The target was an ABM domain-containing protein from Actinomycetes.

Target sequence: MSFVVVARYRVRPGATDQVLALLDEMAAASRKEPGNRRYRVHQGVEDPRTVVLYEEYDSEADFTAHCASDHFRRLVLEGVVPLLESRDVVRLDPREEVTA

Starting minibinder sequence: SEELYKKRFGKAYKILVNAIKNAGKAFNNKEKADELLKKIYKFAEKSDKPPSKKEVNKLASKIMDEVNDIIDEKIKELKEKEKKKR

A model of the two together, with the target as the first chain:
Amino acid sequence: MSFVVVARYRVRPGATDQVLALLDEMAAASRKEPGNRRYRVHQGVEDPRTVVLYEEYDSEADFTAHCASDHFRRLVLEGVVPLLESRDVVRLDPREEVTA
Amino acid sequence: SEELYKKRFGKAYKILVNAIKNAGKAFNNKEKADELLKKIYKFAEKSDKPPSKKEVNKLASKIMDEVNDIIDEKIKELKEKEKKKR
Repeated sequence: MSFVVVARYRVRPGATDQVLALLDEMAAASRKEPGNRRYRVHQGVEDPRTVVLYEEYDSEADFTAHCASDHFRRLVLEGVVPLLESRDVVRLDPREEVTA
Repeated sequence: SEELYKKRFGKAYKILVNAIKNAGKAFNNKEKADELLKKIYKFAEKSDKPPSKKEVNKLASKIMDEVNDIIDEKIKELKEKEKKKR
């Protein structure tokens, strides 16, 4: 079983390109973490200032390690966070898939 | 104090402590970071034995909720500063 994080960011007007660039760098660094399974950046179709991250880790402890990393501090806390109007982050246990 | 917690509680607490310190560094908010660290230290002081994995996970989830609150408060603070500049 994996551990899933979905983050929805509302980016300040005029800052979307910068946030996307920081998150592309963050995705590359995150995929190098031993406990990261996936880090995918999405931009809203109807509202380009909406940015959604899908993240997947081997465990919740691996997500905590992600938040403890130097690249999280530099790119997310010091880079992206000052450019947001708001965010909503949910930590999720995946349900078992029902096969057809 | 930190050395004692590493000895008693292993890598799980070290990771949580580092996540707290990241938020403290990023926002220059040592006071709030120290407040959260005290909660970890008090939890460790209540037991002569290493806590169970379930107990550690429950503490970690609670502390990470508070770290997320610090981040969200920073976003709100910066949004209010932007409004005052207009």

Nothing was measured in the laboratory: all structures and effects on binding are computed predictions.

For trial 1, I75->L, the call was that predicted binding went sharply down from the starting design. I75, on binder helix 4, lay against target V81, L84, E85 and R87. Leucine kept these contacts except E85, and binder S61 gained a hydrogen bond to target E60. As the side chains are equal in size and similarly nonpolar, the position of the branch probably mattered. The starting sequence remained the working design.

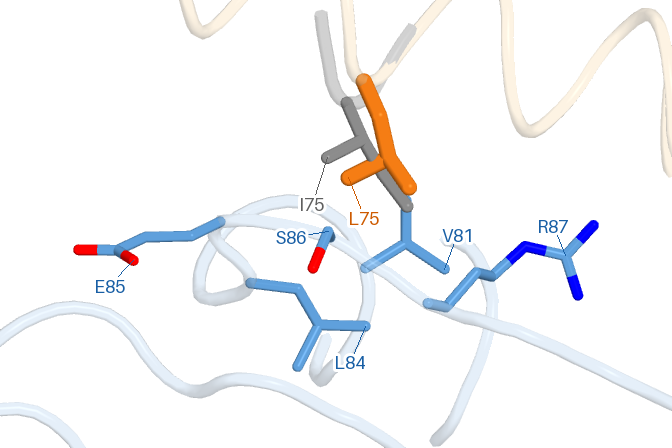
I75->L, with the old side chain in gray, the new one in orange, and target V81, L84, E85, S86 and R87 in blue. Each close-up shows one of several predicted models, with close polar atoms joined by dashes; the text goes by what most predictions agree on, which may be fewer bonds.

Trial 2 flagged I75->T as probably looser in predicted binding than the working design. Threonine retained only L84 among isoleucine's target partners, while binder K79 came to rest against target E85. Threonine branches as isoleucine does but is shorter and polar, so it likely covered this partly nonpolar patch less well. I75 was kept.

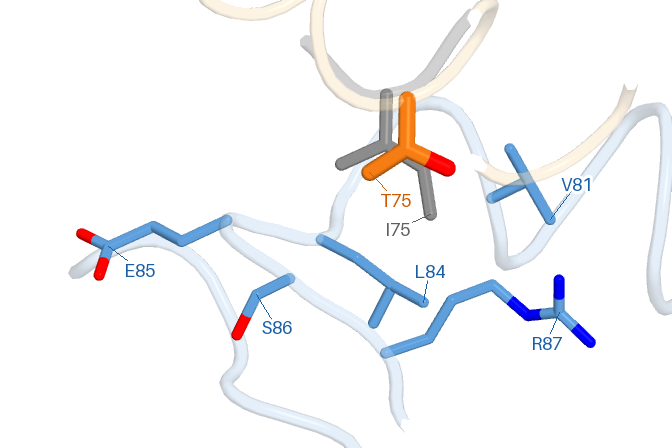
I75->T beside target V81, L84, E85, S86 and R87.

Relative to the working design, N18->S in trial 3 was predicted to make an equivalent binder. N18, on binder helix 2, only grazed target A68, whereas serine settled against it. The closer contact brought no evident benefit, and the swap was not carried forward.

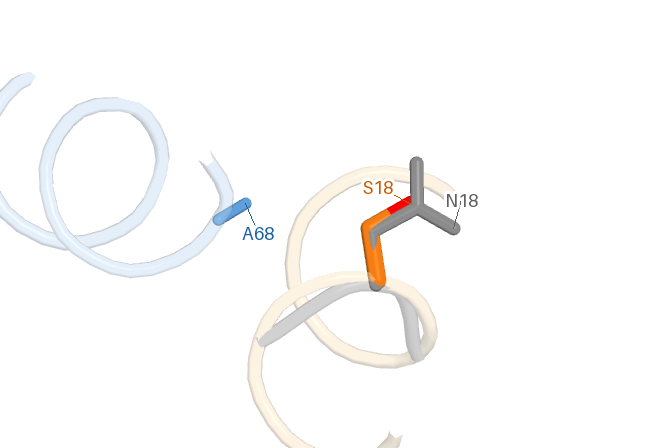
N18->S next to target A68.

Given N68->Y in trial 4, modelled binding dropped steeply. N68, on binder helix 4, had been hydrogen-bonded to target R87, in part through backbone atoms. Tyrosine lost that bonding and leaned on target F63 and V89 instead. The bulky ring apparently could not be accommodated with the link to R87 intact, and the swap was discarded.

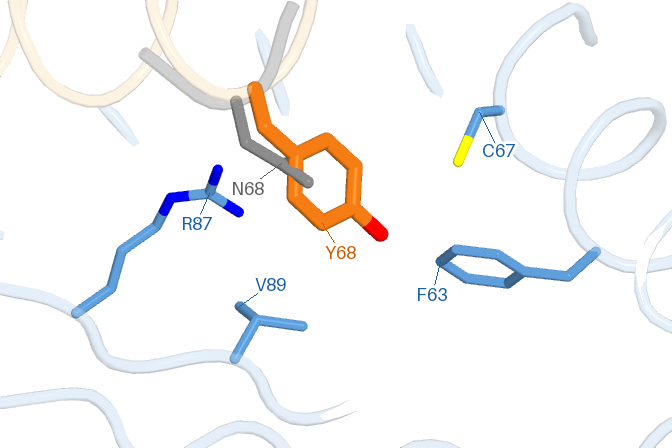
N68->Y among target F63, C67, R87 and V89.

The call for I75->W in trial 5 was that expected binding fell far below that of the working design. Isoleucine had fitted against target V81, L84, E85 and R87, but the tryptophan variant could not be placed reliably on the target, so its contacts are unknown. The indole ring may simply have been too large for the site. Isoleucine stayed.

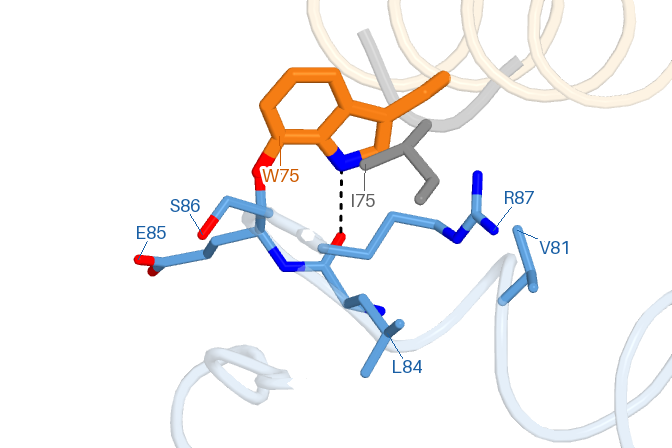
I75->W with target V81, L84, E85, S86 and R87.

In trial 6, L78->V was flagged as probably looser in computed binding than the working design. On binder helix 4, both leucine and valine touched target P82, so the contacts did not explain the loss. Valine's shorter reach or lower helix propensity may have contributed. The swap was dropped.

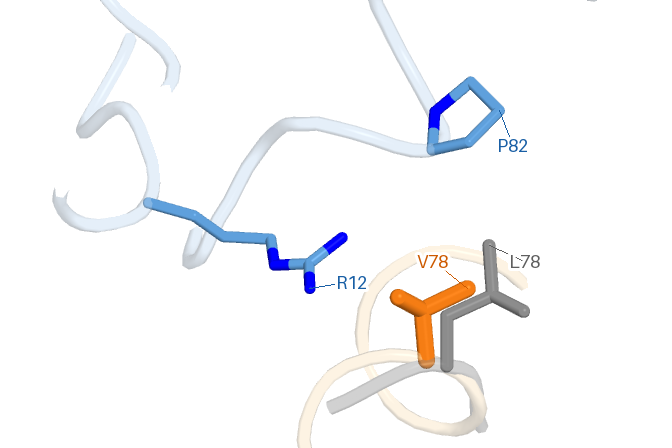
L78->V near target R12 and P82.

Compared with the working design, L59->F in trial 7 gave a better predicted binder. Neither residue at this position on binder helix 4 made lasting contact with the target, although nearby binder S61 gained a hydrogen bond to target E60. The larger ring may have adjusted the binder's own packing and thus how the helix was presented. The same bond had appeared with the unfavorable I75->L, however, so it did not by itself ensure a gain. L59->F entered the working design.

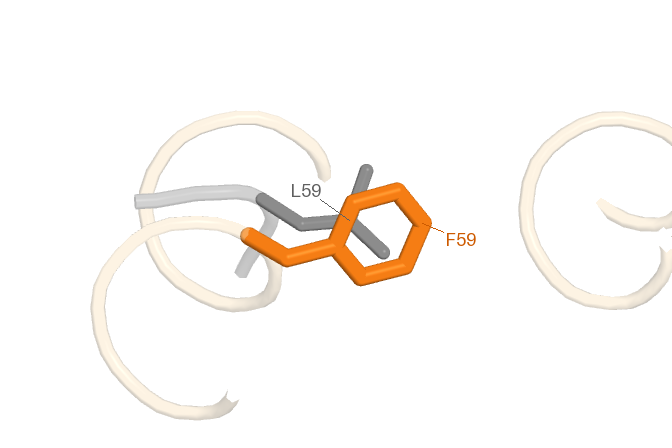
L59->F, with no target residue near enough to be drawn.

With A23->G in trial 8, computed binding dropped markedly. A23, on binder helix 2, only brushed target L77, and glycine did likewise, leaving no contact change to account for the result. Glycine makes a helix more flexible, and the missing methyl group may also have supported the binder's fold. Alanine was retained.

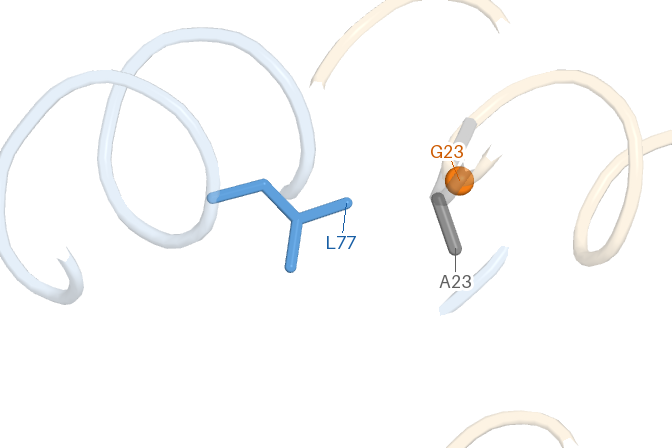
A23->G next to target L77.

For trial 9, E82->N, the call was that predicted binding stayed flat. E82, near the end of binder helix 4, formed a salt bridge with target R12, which the shorter, neutral asparagine scarcely reached. The charge pair therefore seemed to add little, as is common for salt bridges exposed to water. The working design was unchanged.

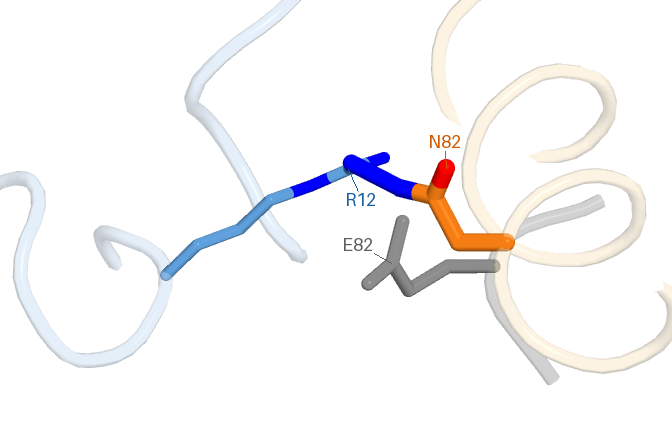
E82->N beside target R12.

Trial 10 flagged N68->L as probably indistinguishable from the working design in modelled binding. Leucine gave up asparagine's side-chain hydrogen bonding but preserved a backbone hydrogen bond with target R87 and added contact with target R91. Binder I71 also exchanged target V81 for F72. Set against the tyrosine result, this suggested that moderate size and the backbone link mattered more here than the amide. The swap was not adopted.

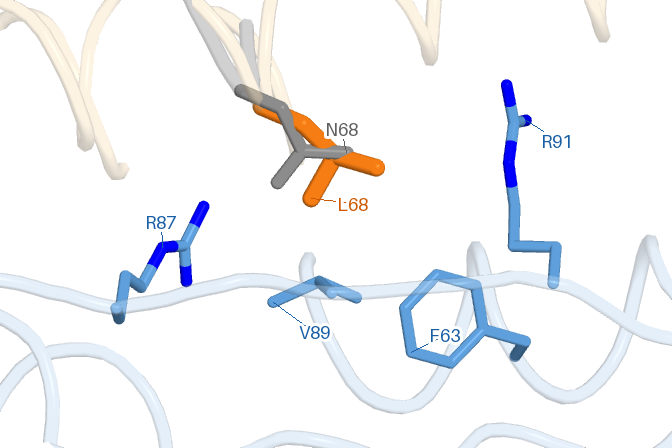
N68->L among target F63, R87, V89 and R91.

Relative to the working design, L78->R in trial 11 was predicted to make a poorer binder. Arginine still lay against target P82, and binder S61 gained a hydrogen bond to target R91, so no lost contact explained the decline. Together with the valine result, it suggested that leucine's nonpolar shape suited the proline ring better than a shorter or a charged side chain. L78 stayed.

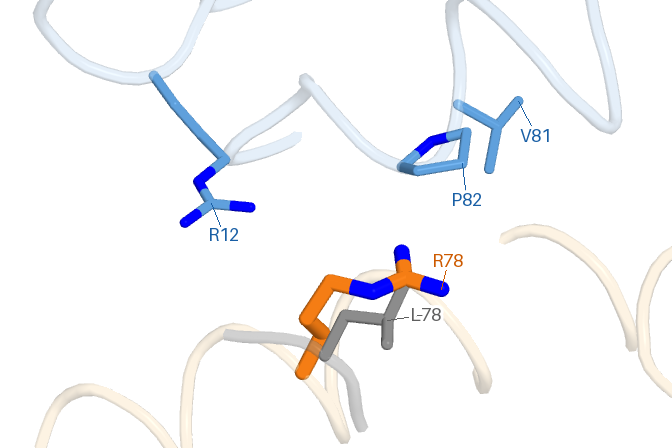
L78->R near target R12, V81 and P82.

Expected binding, given A26->G in trial 12, fell a long way. A26, on binder helix 2, had rested its methyl group on target L77, whereas glycine only skimmed target L77 and E78. Binder N18 also lost its contact with target A68. Removing a close nonpolar contact and loosening the helix were both plausible causes, and the swap was rejected.

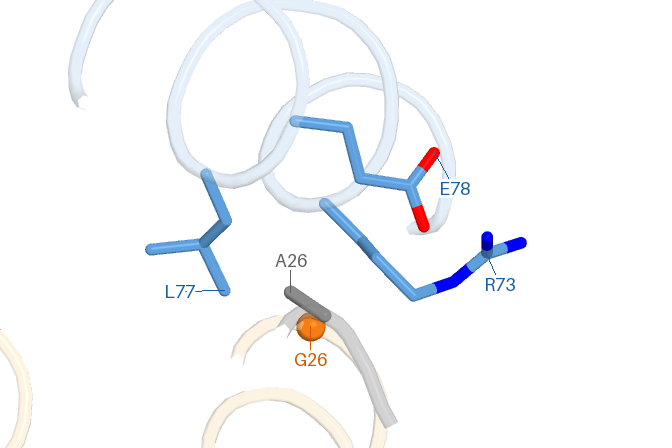
A26->G with target R73, L77 and E78.

The call for N18->G in trial 13 was that computed binding went up. In the working design, binder N18 now lay against target A68; glycine made only glancing contact, and binder I71 lost its contact with target V81. These losses did not explain a gain. Removing the side chain, which serine had merely shortened, may have let helix 2 sit more comfortably on the target. N18->G joined L59->F in the working design.

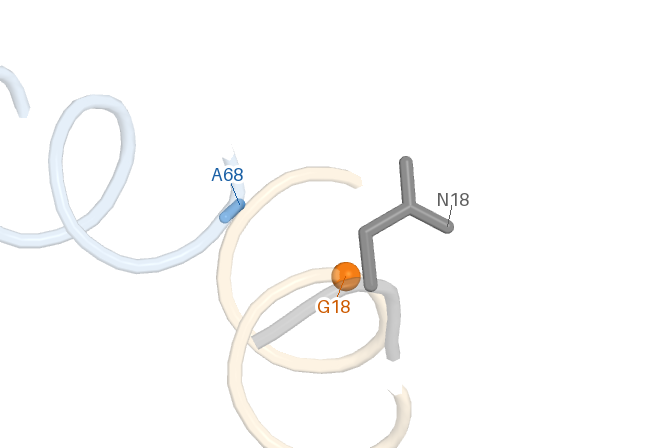
N18->G next to target A68.

In trial 14, M64->Y was flagged as probably far looser in predicted binding than the working design. M64, on binder helix 4, lay across target T64 and C67, while tyrosine met target F63 and R91 instead. Binder S61 switched its hydrogen bond from target E60 to R91, and binder I71 regained target V81. The rigid ring probably could not occupy the space that flexible methionine filled. M64 was kept.

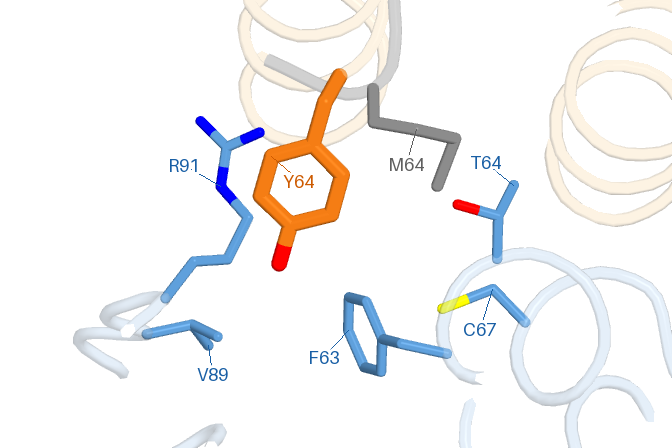
M64->Y among target F63, T64, C67, V89 and R91.

Against the working design, N22->L in trial 15 was predicted to make a much poorer binder. N22, on binder helix 2, hydrogen-bonded to the target backbone at C67, A68 and S69 and touched target A68 and R73. Leucine kept only the A68 contact; binder I15 also lost target A61, and binder A19 lost target C67. Leucine is similar in size but has no amide, so the missing hydrogen bonds were the likely cause. The swap was discarded.

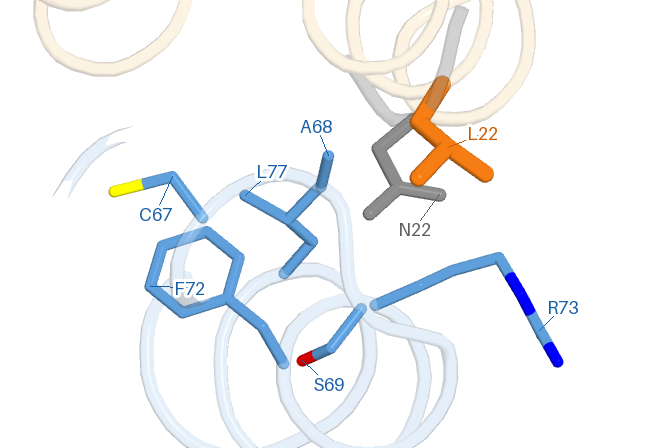
N22->L with target C67, A68, S69, F72, R73 and L77.

Given K25->I in trial 16, predicted binding stayed level. K25, on binder helix 2, touched target R73, placing like charges close together. Isoleucine kept the contact without the charge, which suggested that the repulsion had been mild or that its relief was offset by another cost. The swap was not taken up.

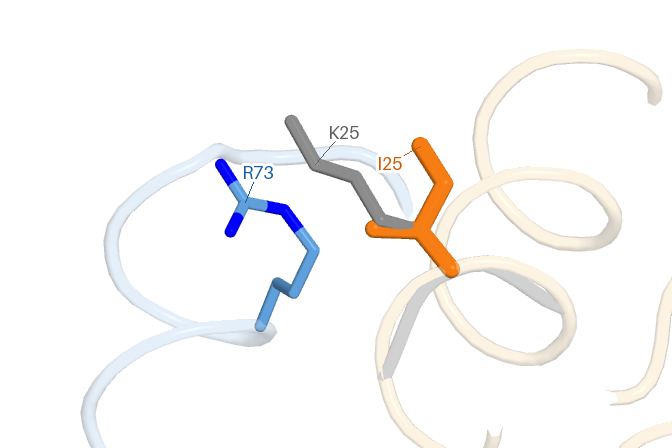
K25->I beside target R73.

The best design overall carried N18->G/L59->F. It was predicted to bind better than the starting design, and its interface was modelled with confidence.

Final sequence: SEELYKKRFGKAYKILVGAIKNAGKAFNNKEKADELLKKIYKFAEKSDKPPSKKEVNKFASKIMDEVNDIIDEKIKELKEKEKKKR

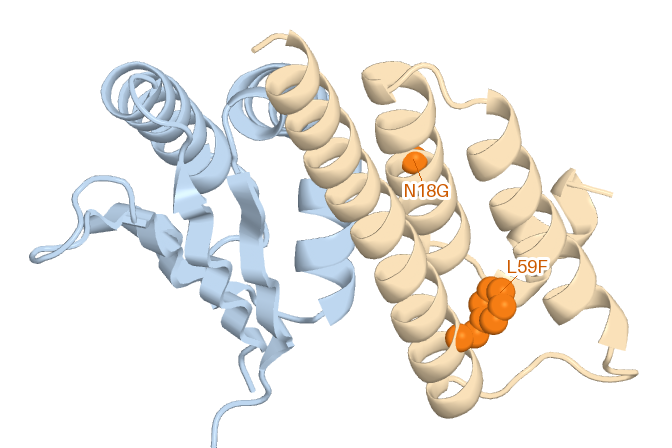
The final complex, with the target in pale blue, the binder in pale orange and the N18->G/L59->F positions as orange spheres.

For this target, the predictions favored a binder that combined closely fitted nonpolar side chains with well-placed hydrogen bonds on helices 2 and 4. On binder helix 2, they favored asparagine at 22, bonded to the target backbone from C67 to S69, and alanine at 23 and 26, near target L77. On binder helix 4, they favored flexible methionine at 64 against target T64 and C67, a medium-sized residue at 68 that preserved the backbone link with target R87, isoleucine at 75 against target V81, L84 and R87, and leucine at 78 against target P82. Binder I15, A19, F27 and I71 supplied further nonpolar contact, and binder D65 and D72 formed salt bridges with target R91 and R87, respectively, but none of these was varied.

The predicted gains came from glycine at binder position 18 and phenylalanine at 59, both with little or no direct target contact, while the charges at binder positions 25 and 82 appeared dispensable. The changes to avoid in the binder, by these predictions, were tyrosine at 64 or 68, glycine at 23 or 26, loss of the amide at 22, a shorter or charged residue at 78, and a rebranched, smaller polar or much larger side chain at 75.